The surface this nanobody covered on its target, an AlpA family transcriptional regulator from Pseudomonadota, consisted of a strand near the N-terminus, the start of the following helix and a neighbouring pair of strands. It mixed hydrophobic side chains with several arginines.

Target sequence: MNPSNSGAPAQRESFLRLPAVEQQTGLKKSAIYAGAKVGRFPQPVRLSRRCVVWRDSEIQQWIAERVAASQAPNATNSGAMLK

Starting nanobody: QVQLVESGGGSVQPGGSLRLSCVVSGYSISNFEMGWFRQVPGKGLEWVSGIDGSSGDTYYADSVKGRFTISQDNAKNTVYLQMNSLKPEDTAMYYCAAAKLDKDSDYIIAYWGKGTQVTVSS

Predicted starting complex, target first:
Amino acid sequence: MNPSNSGAPAQRESFLRLPAVEQQTGLKKSAIYAGAKVGRFPQPVRLSRRCVVWRDSEIQQWIAERVAASQAPNATNSGAMLK
Amino acid sequence: QVQLVESGGGSVQPGGSLRLSCVVSGYSISNFEMGWFRQVPGKGLEWVSGIDGSSGDTYYADSVKGRFTISQDNAKNTVYLQMNSLKPEDTAMYYCAAAKLDKDSDYIIAYWGKGTQVTVSS
């Protein structure tokens, strides 16, 4: 198996607690966990016994993919500016 | 600038033991929740064990309880993971991490080492 994410974690990495994930995605707790369970939302990472968080980079990627799916695909990905 | 350097990985047969070390520079480990994580290619990071740098309280994932022991040496600014009774499913890249857990912040910054490989095979 040749894994797609075989690189090490970034030396410095940001994580979001659930309130920040809810704020940025517009989803509520139940939808977030349901999506993660079926692989449609980023998986949480357990940082400690009681601290469950999401990688900021994965949340931003998920948001960008949702924006791209709701809009013209090339306008958001090509660097072209439309006003 | 916080830097973490893991060492002590290697290859062992099932039932064997290894001790991982994580030397921290830049900040005192007493200011962080220190942790060990592991990653198998194609899967996400798995939290293995943690130690609260200020209280010394230790925590373990269910999959390693009774087999692994986390400890710290504040004079050396070093965290250890003693791994006993190793199984093939413990094979992974092991990472040391430092995070300051603040209940008042929705953003947590963690610092990671480069990892040390542990391979358990017959």

Every structure and binding change here came from a computational model's assessment of the interface, and none was measured. Numbering runs sequentially along each chain, with no antibody scheme. Each variant was made from the template, meaning the best design up to that point, and all mutations were in the binder.

The first variant was D106→N in CDR3, where the aspartate made a backbone-to-backbone hydrogen bond with target R17 and rested against P19 and A20. Predicted binding was far weaker. The model could not place the variant reliably, so no contacts were available to explain the drop.

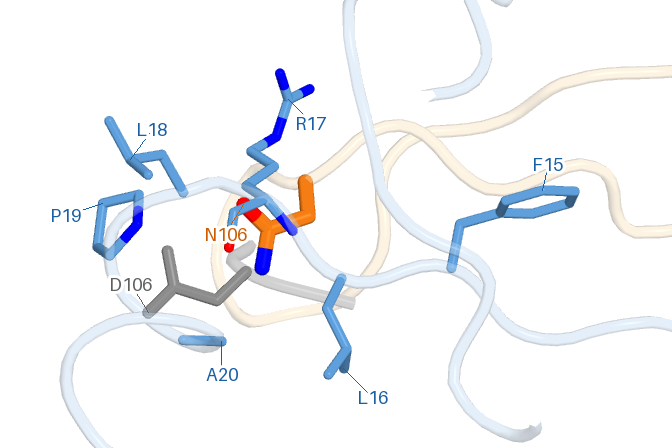
D106→N laid onto the earlier pose near target R17, P19 and A20, with the old side chain gray, the new one orange and target residues blue. Here and below, any dashes link polar atoms that lie close in one sampled model; the description keeps to bonds found in a majority of the models.

Next door, S105→N replaced a serine whose backbone hydrogen-bonded to target R17. This variant underperformed badly in silico. Its binding mode was uncertain, though the loop may have been sensitive to the side chain here.

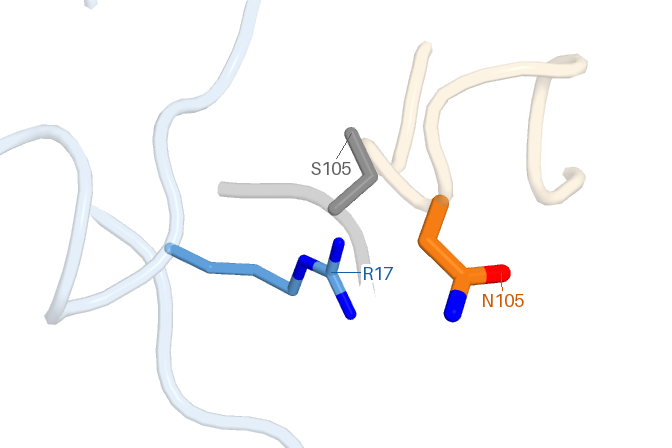
S105→N beside target R17.

K103→G removed a CDR3 lysine that only grazed target R17. Predicted affinity fell sharply. No dependable complex emerged, and with so little contact to lose, extra loop flexibility from glycine was a plausible cause.

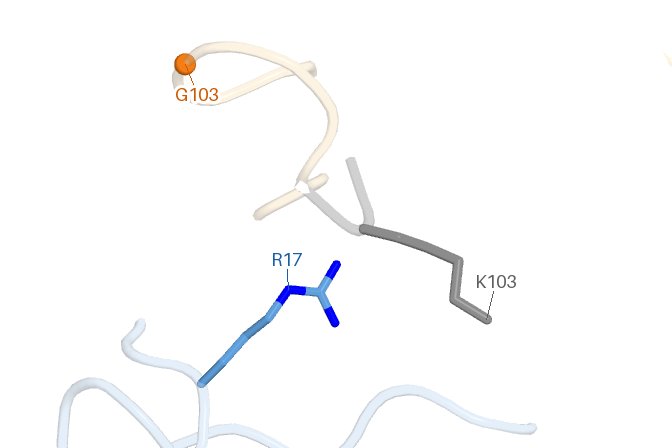
K103→G laid onto the earlier pose, with target R17.

I109→T changed a CDR3 residue lying against target R12. The variant was predicted to bind better and became the template. Threonine kept the same contact. It retains the β-branching that suits a strand and adds a hydroxyl, which perhaps made it a better neighbour for arginine.

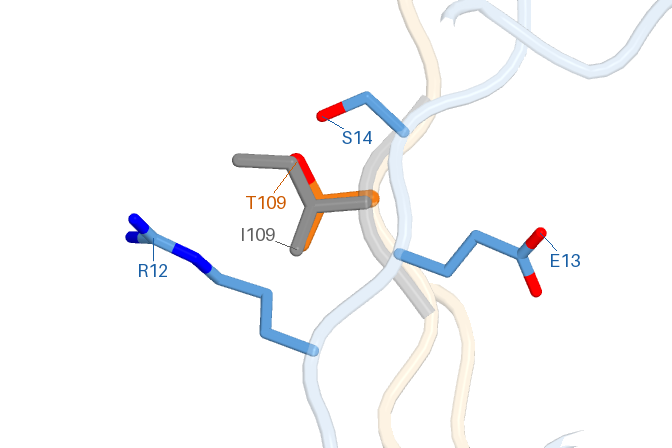
I109→T with target R12, E13 and S14, the old binder laid onto the new pose.

D106→I/I108→Y altered both the aspartate by the target helix and an isoleucine that paired with the backbone of target F15 while touching R17 and L47. Predicted binding was much weaker, with no trustworthy pose. Lost polarity at 106 or added bulk at 108 could have been responsible.

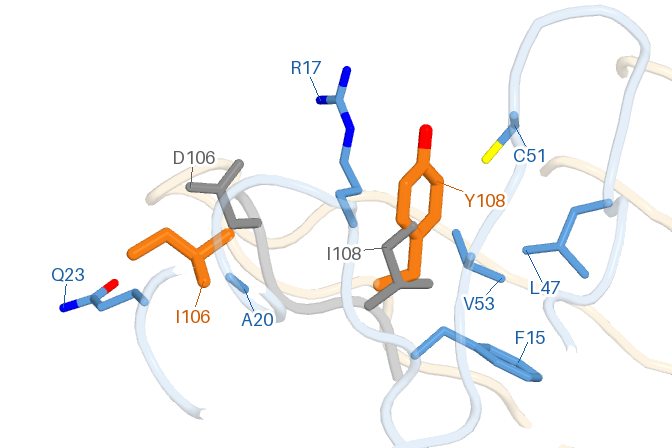
D106→I/I108→Y among target F15, R17, A20 and L47.

In L101→Y/D106→L, a CDR3 leucine touching target C51 became aromatic, and the aspartate bonded to R17 became hydrophobic. The pair underperformed by a wide margin in silico. The model found no convincing arrangement, and the two effects could not be separated.

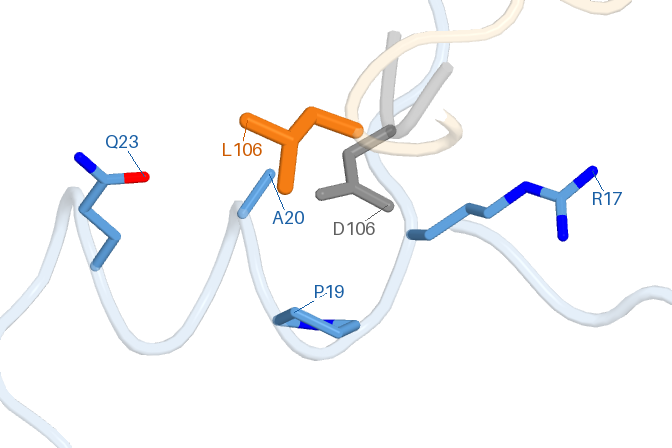
D106→L near target R17, P19, A20 and Q23.

Y59→L/Y111→Q exchanged two tyrosines, one in CDR2 against target R49 and one in CDR3 against target R12. Predicted affinity dropped steeply, and the binder's placement was unresolved. Aromatic rings lie well against arginine, so either loss might have mattered.

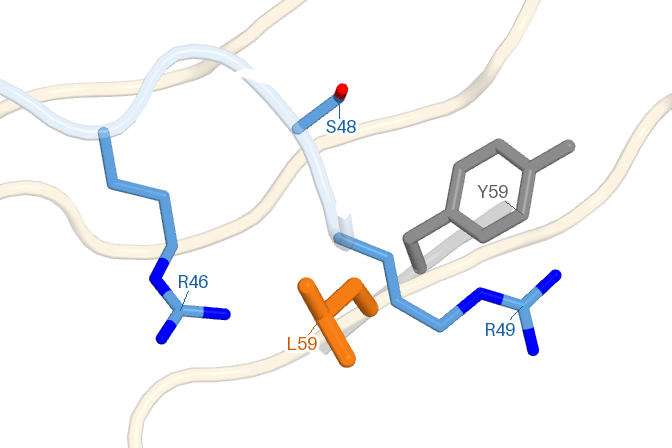
Y59→L with target R46, S48 and R49.

D106→N was then tried on the template carrying T109, where the aspartate still contacted target R17, P19 and A20. Predicted binding was about the same, and the template was kept. Asparagine preserved the backbone bond and lay against R17 and P19, while binder W112 lost its packing against target Q11. The contacts did not explain why this mutation had fared so differently before.

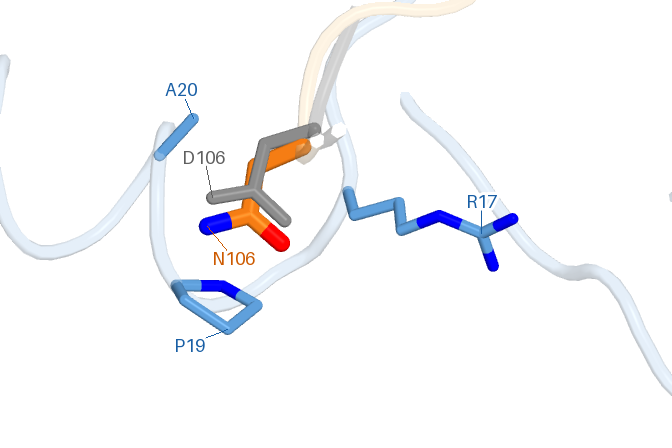
D106→N beside target R17, P19 and A20.

A99→L/Y107→I changed two CDR3 positions. The alanine had no consistent contact, while the tyrosine touched target L16 and A20 and hydrogen-bonded to Q24. This variant outperformed the template in silico, and both mutations were carried forward. L99 reached target L47, and I107 kept only L16. Binder L101 and D106 settled against target R17, whereas the S105 bond to R17 and the Y59 contact with R49 disappeared. Better hydrophobic cover of L47 was a reasonable explanation, but neither mutation was tested alone.

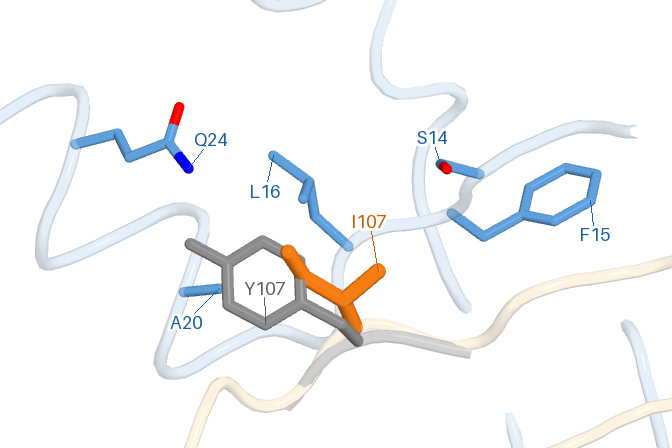
Y107→I with target L16, A20 and Q24.

S105→G trimmed a serine that now merely brushed target A20. The variant was predicted to bind far worse. Its backbone regained a hydrogen bond to target R17, but that arginine lost its packing with binder L101 and the salt bridge it made with D106 in the template. As asparagine had also fared poorly here, serine probably helped set the loop's shape.

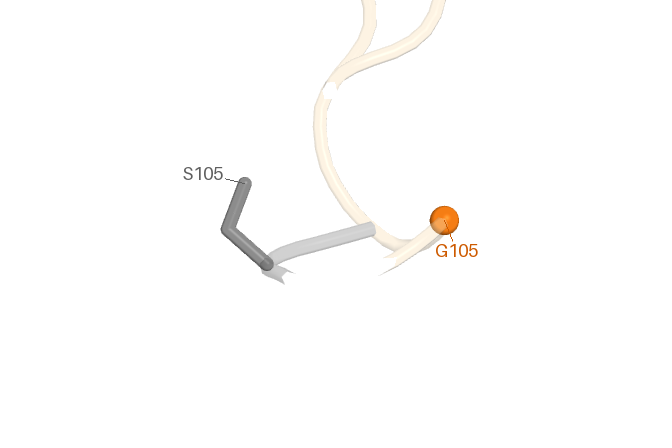
S105→G, with the old binder laid onto the new pose and no target residue close enough to draw.

L99→Y/D106→L replaced the leucine on target L47 and the aspartate salt-bridged to target R17. Predicted affinity fell a long way. Y99 hydrogen-bonded to the L47 backbone, L106 kept its backbone bond without the salt bridge, and the binder shifted, losing the bond from framework W47 to target L47. Both the larger ring and the missing charge were possible causes.

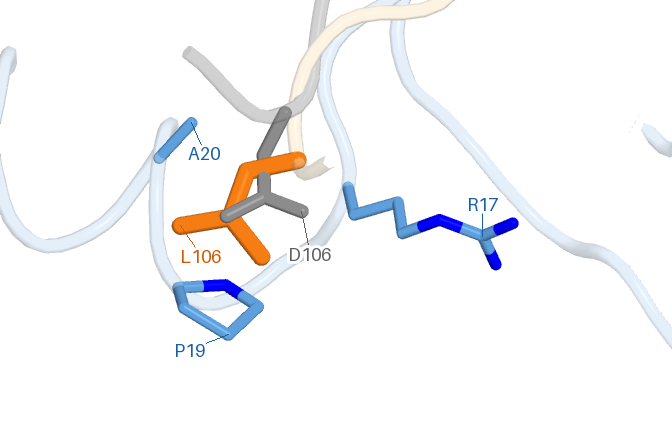
D106→L next to target R17, P19 and A20.

N31→S changed a CDR1 residue with no lasting target contact. Predicted binding was essentially unchanged, and the mutation was not kept. Serine made no regular contact either, consistent with a position outside the interface.

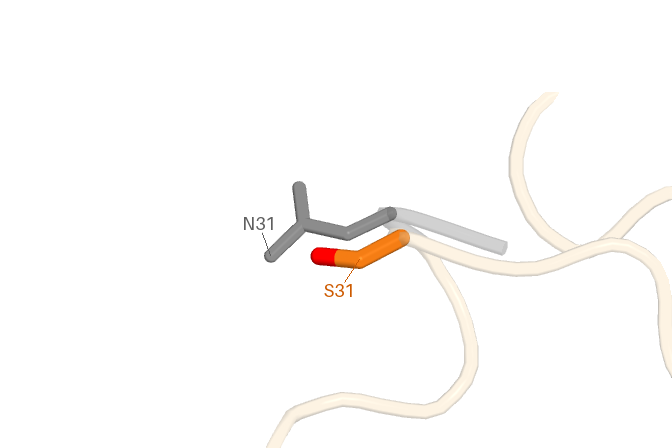
N31→S, with no target residue near enough to show.

D106→N/I107→G neutralized the partner of target R17 and removed the side chain resting on target L16. In silico, it underperformed heavily. N106 retained only its backbone bond, and G107 scarcely reached F15 and R17. Glycine probably hurt by uncovering L16 and loosening the strand, although the mixed history of D106→N left room for both to contribute.

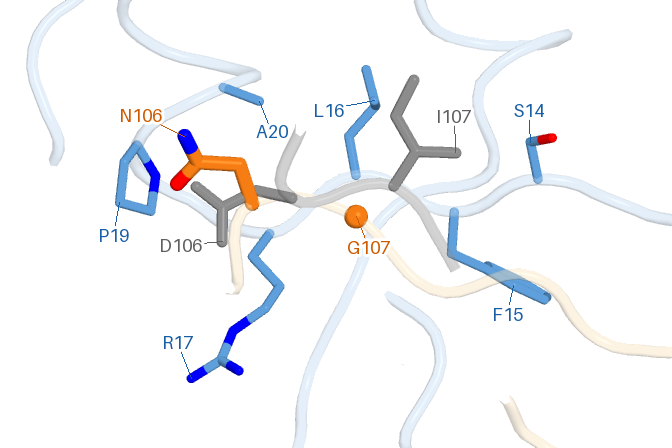
D106→N/I107→G along target F15, L16, R17 and P19.

I108→G/Y111→R changed the isoleucine against target R17 and L47 and the tyrosine against target R12. Much weaker binding was predicted. G108 held the backbone bond to F15 but lost the packing, and R111 put a positive charge close to R12. A gap, charge repulsion or both could have accounted for the result.

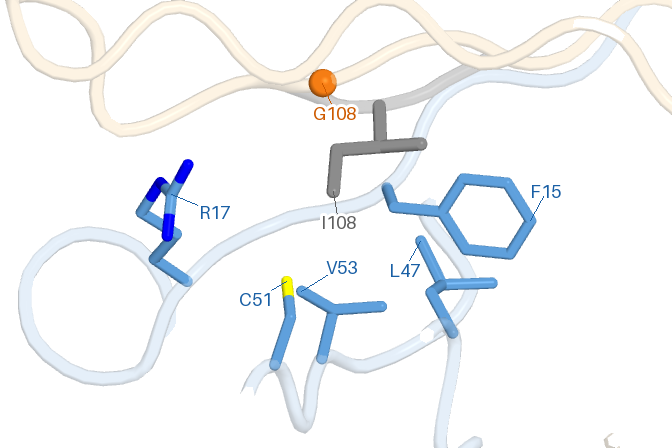
I108→G facing target F15, R17, L47 and V53.

S54→G/D106→N combined a change at a CDR2 serine lacking stable contacts with removal of the charge paired with target R17. Predicted affinity stayed about level, so the template stood. G54 remained out of contact, while N106 kept its packing and traded the salt bridge for a hydrogen bond. The framework also picked up contacts with the target's N-terminal tail. A neutral polar partner for R17 apparently sufficed in this setting.

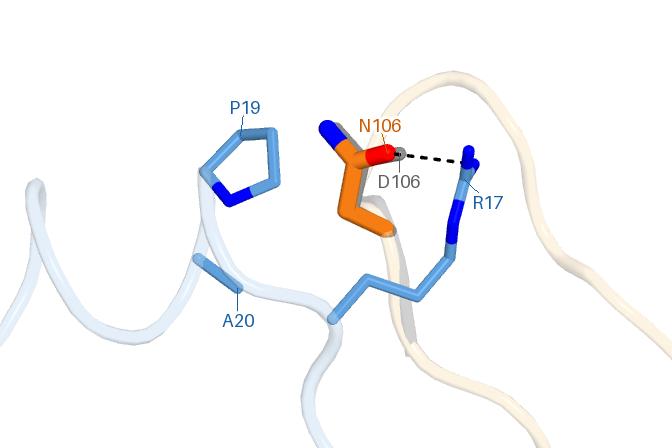
D106→N against target R17, P19 and A20.

I108→F enlarged the side chain touching target R17 and L47. The variant was predicted to bind much worse. Phenylalanine kept those contacts and the F15 backbone bond and even reached target C51 and V53, so the contacts gave no clear reason. The site may have preferred a compact, β-branched residue, which would also fit the tyrosine and glycine variants.

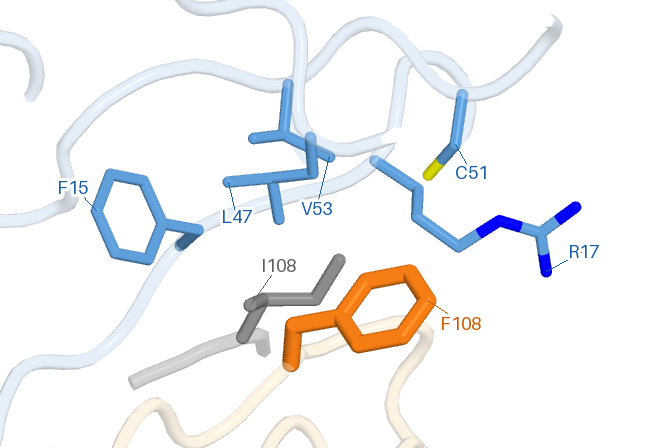
I108→F among target F15, R17, L47, C51 and V53.

L99→Y, on its own, replaced the leucine covering target L47. Predicted binding weakened greatly. Tyrosine again bonded to the L47 backbone and the binder again moved, breaking the bond from W47 to target L47 and the salt bridge from D106 to target R17. The ring seemed too large for the original pose, and could by itself have explained the earlier result with D106→L.

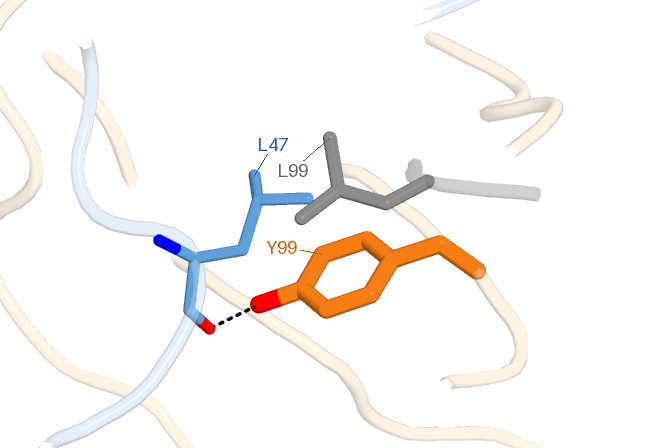
L99→Y beside target L47.

A110→N changed a CDR3 alanine that paired with the backbone of target E13 and sat against F15. There was a large fall in predicted affinity. Asparagine kept both contacts, but the pose shifted and binder L101 and D106 no longer packed against target R17. A larger, polar side chain probably fitted poorly against the F15 ring.

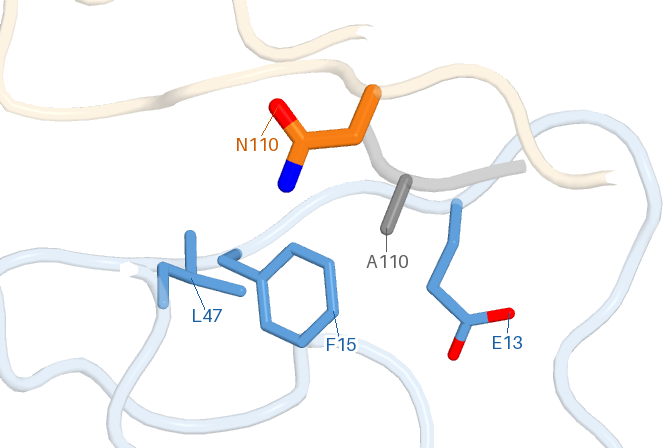
A110→N with target E13, F15 and L47.

The best design overall carried A99→L/Y107→I/I109→T. It had a confidently modelled interface and was predicted to bind far better than the starting nanobody.

Final sequence: QVQLVESGGGSVQPGGSLRLSCVVSGYSISNFEMGWFRQVPGKGLEWVSGIDGSSGDTYYADSVKGRFTISQDNAKNTVYLQMNSLKPEDTAMYYCAALKLDKDSDIITAYWGKGTQVTVSS

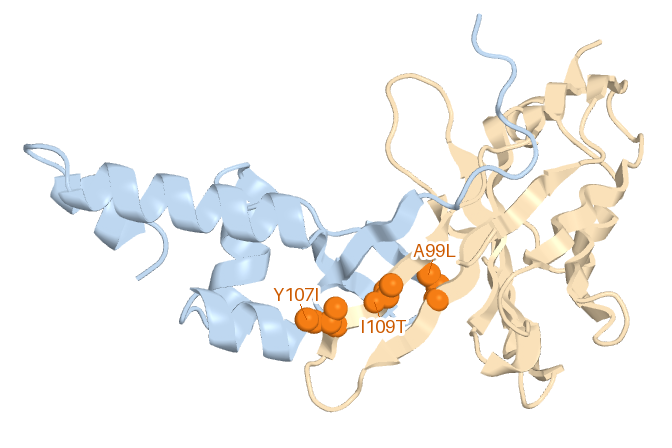
The whole final complex, with the target pale blue, the binder pale orange and the side chains that differ from the start as orange spheres.

For this target, the predictions favored a CDR3 running alongside the N-terminal strand, with binder positions 106, 108 and 110 and framework W112 pairing backbone to backbone with target R17, F15, E13 and Q11, respectively. Hydrophobic side chains of the right size completed the fit: L99, I108 and framework F37 and W47 on target L47, I107 on L16, and the small A110 on F15. Target R12 was best served by T109 and Y111, and target R17 by D106, with asparagine tolerated only in some backgrounds. Framework D62 formed a salt bridge with target R49.

The predictions disfavored aromatic rings at binder positions 99 and 108, asparagine at 110, replacing S105, and glycine substitutions within CDR3. Hydrophobic residues at 106 and a positive charge at 111 also looked worth avoiding, though they were only tried alongside other mutations.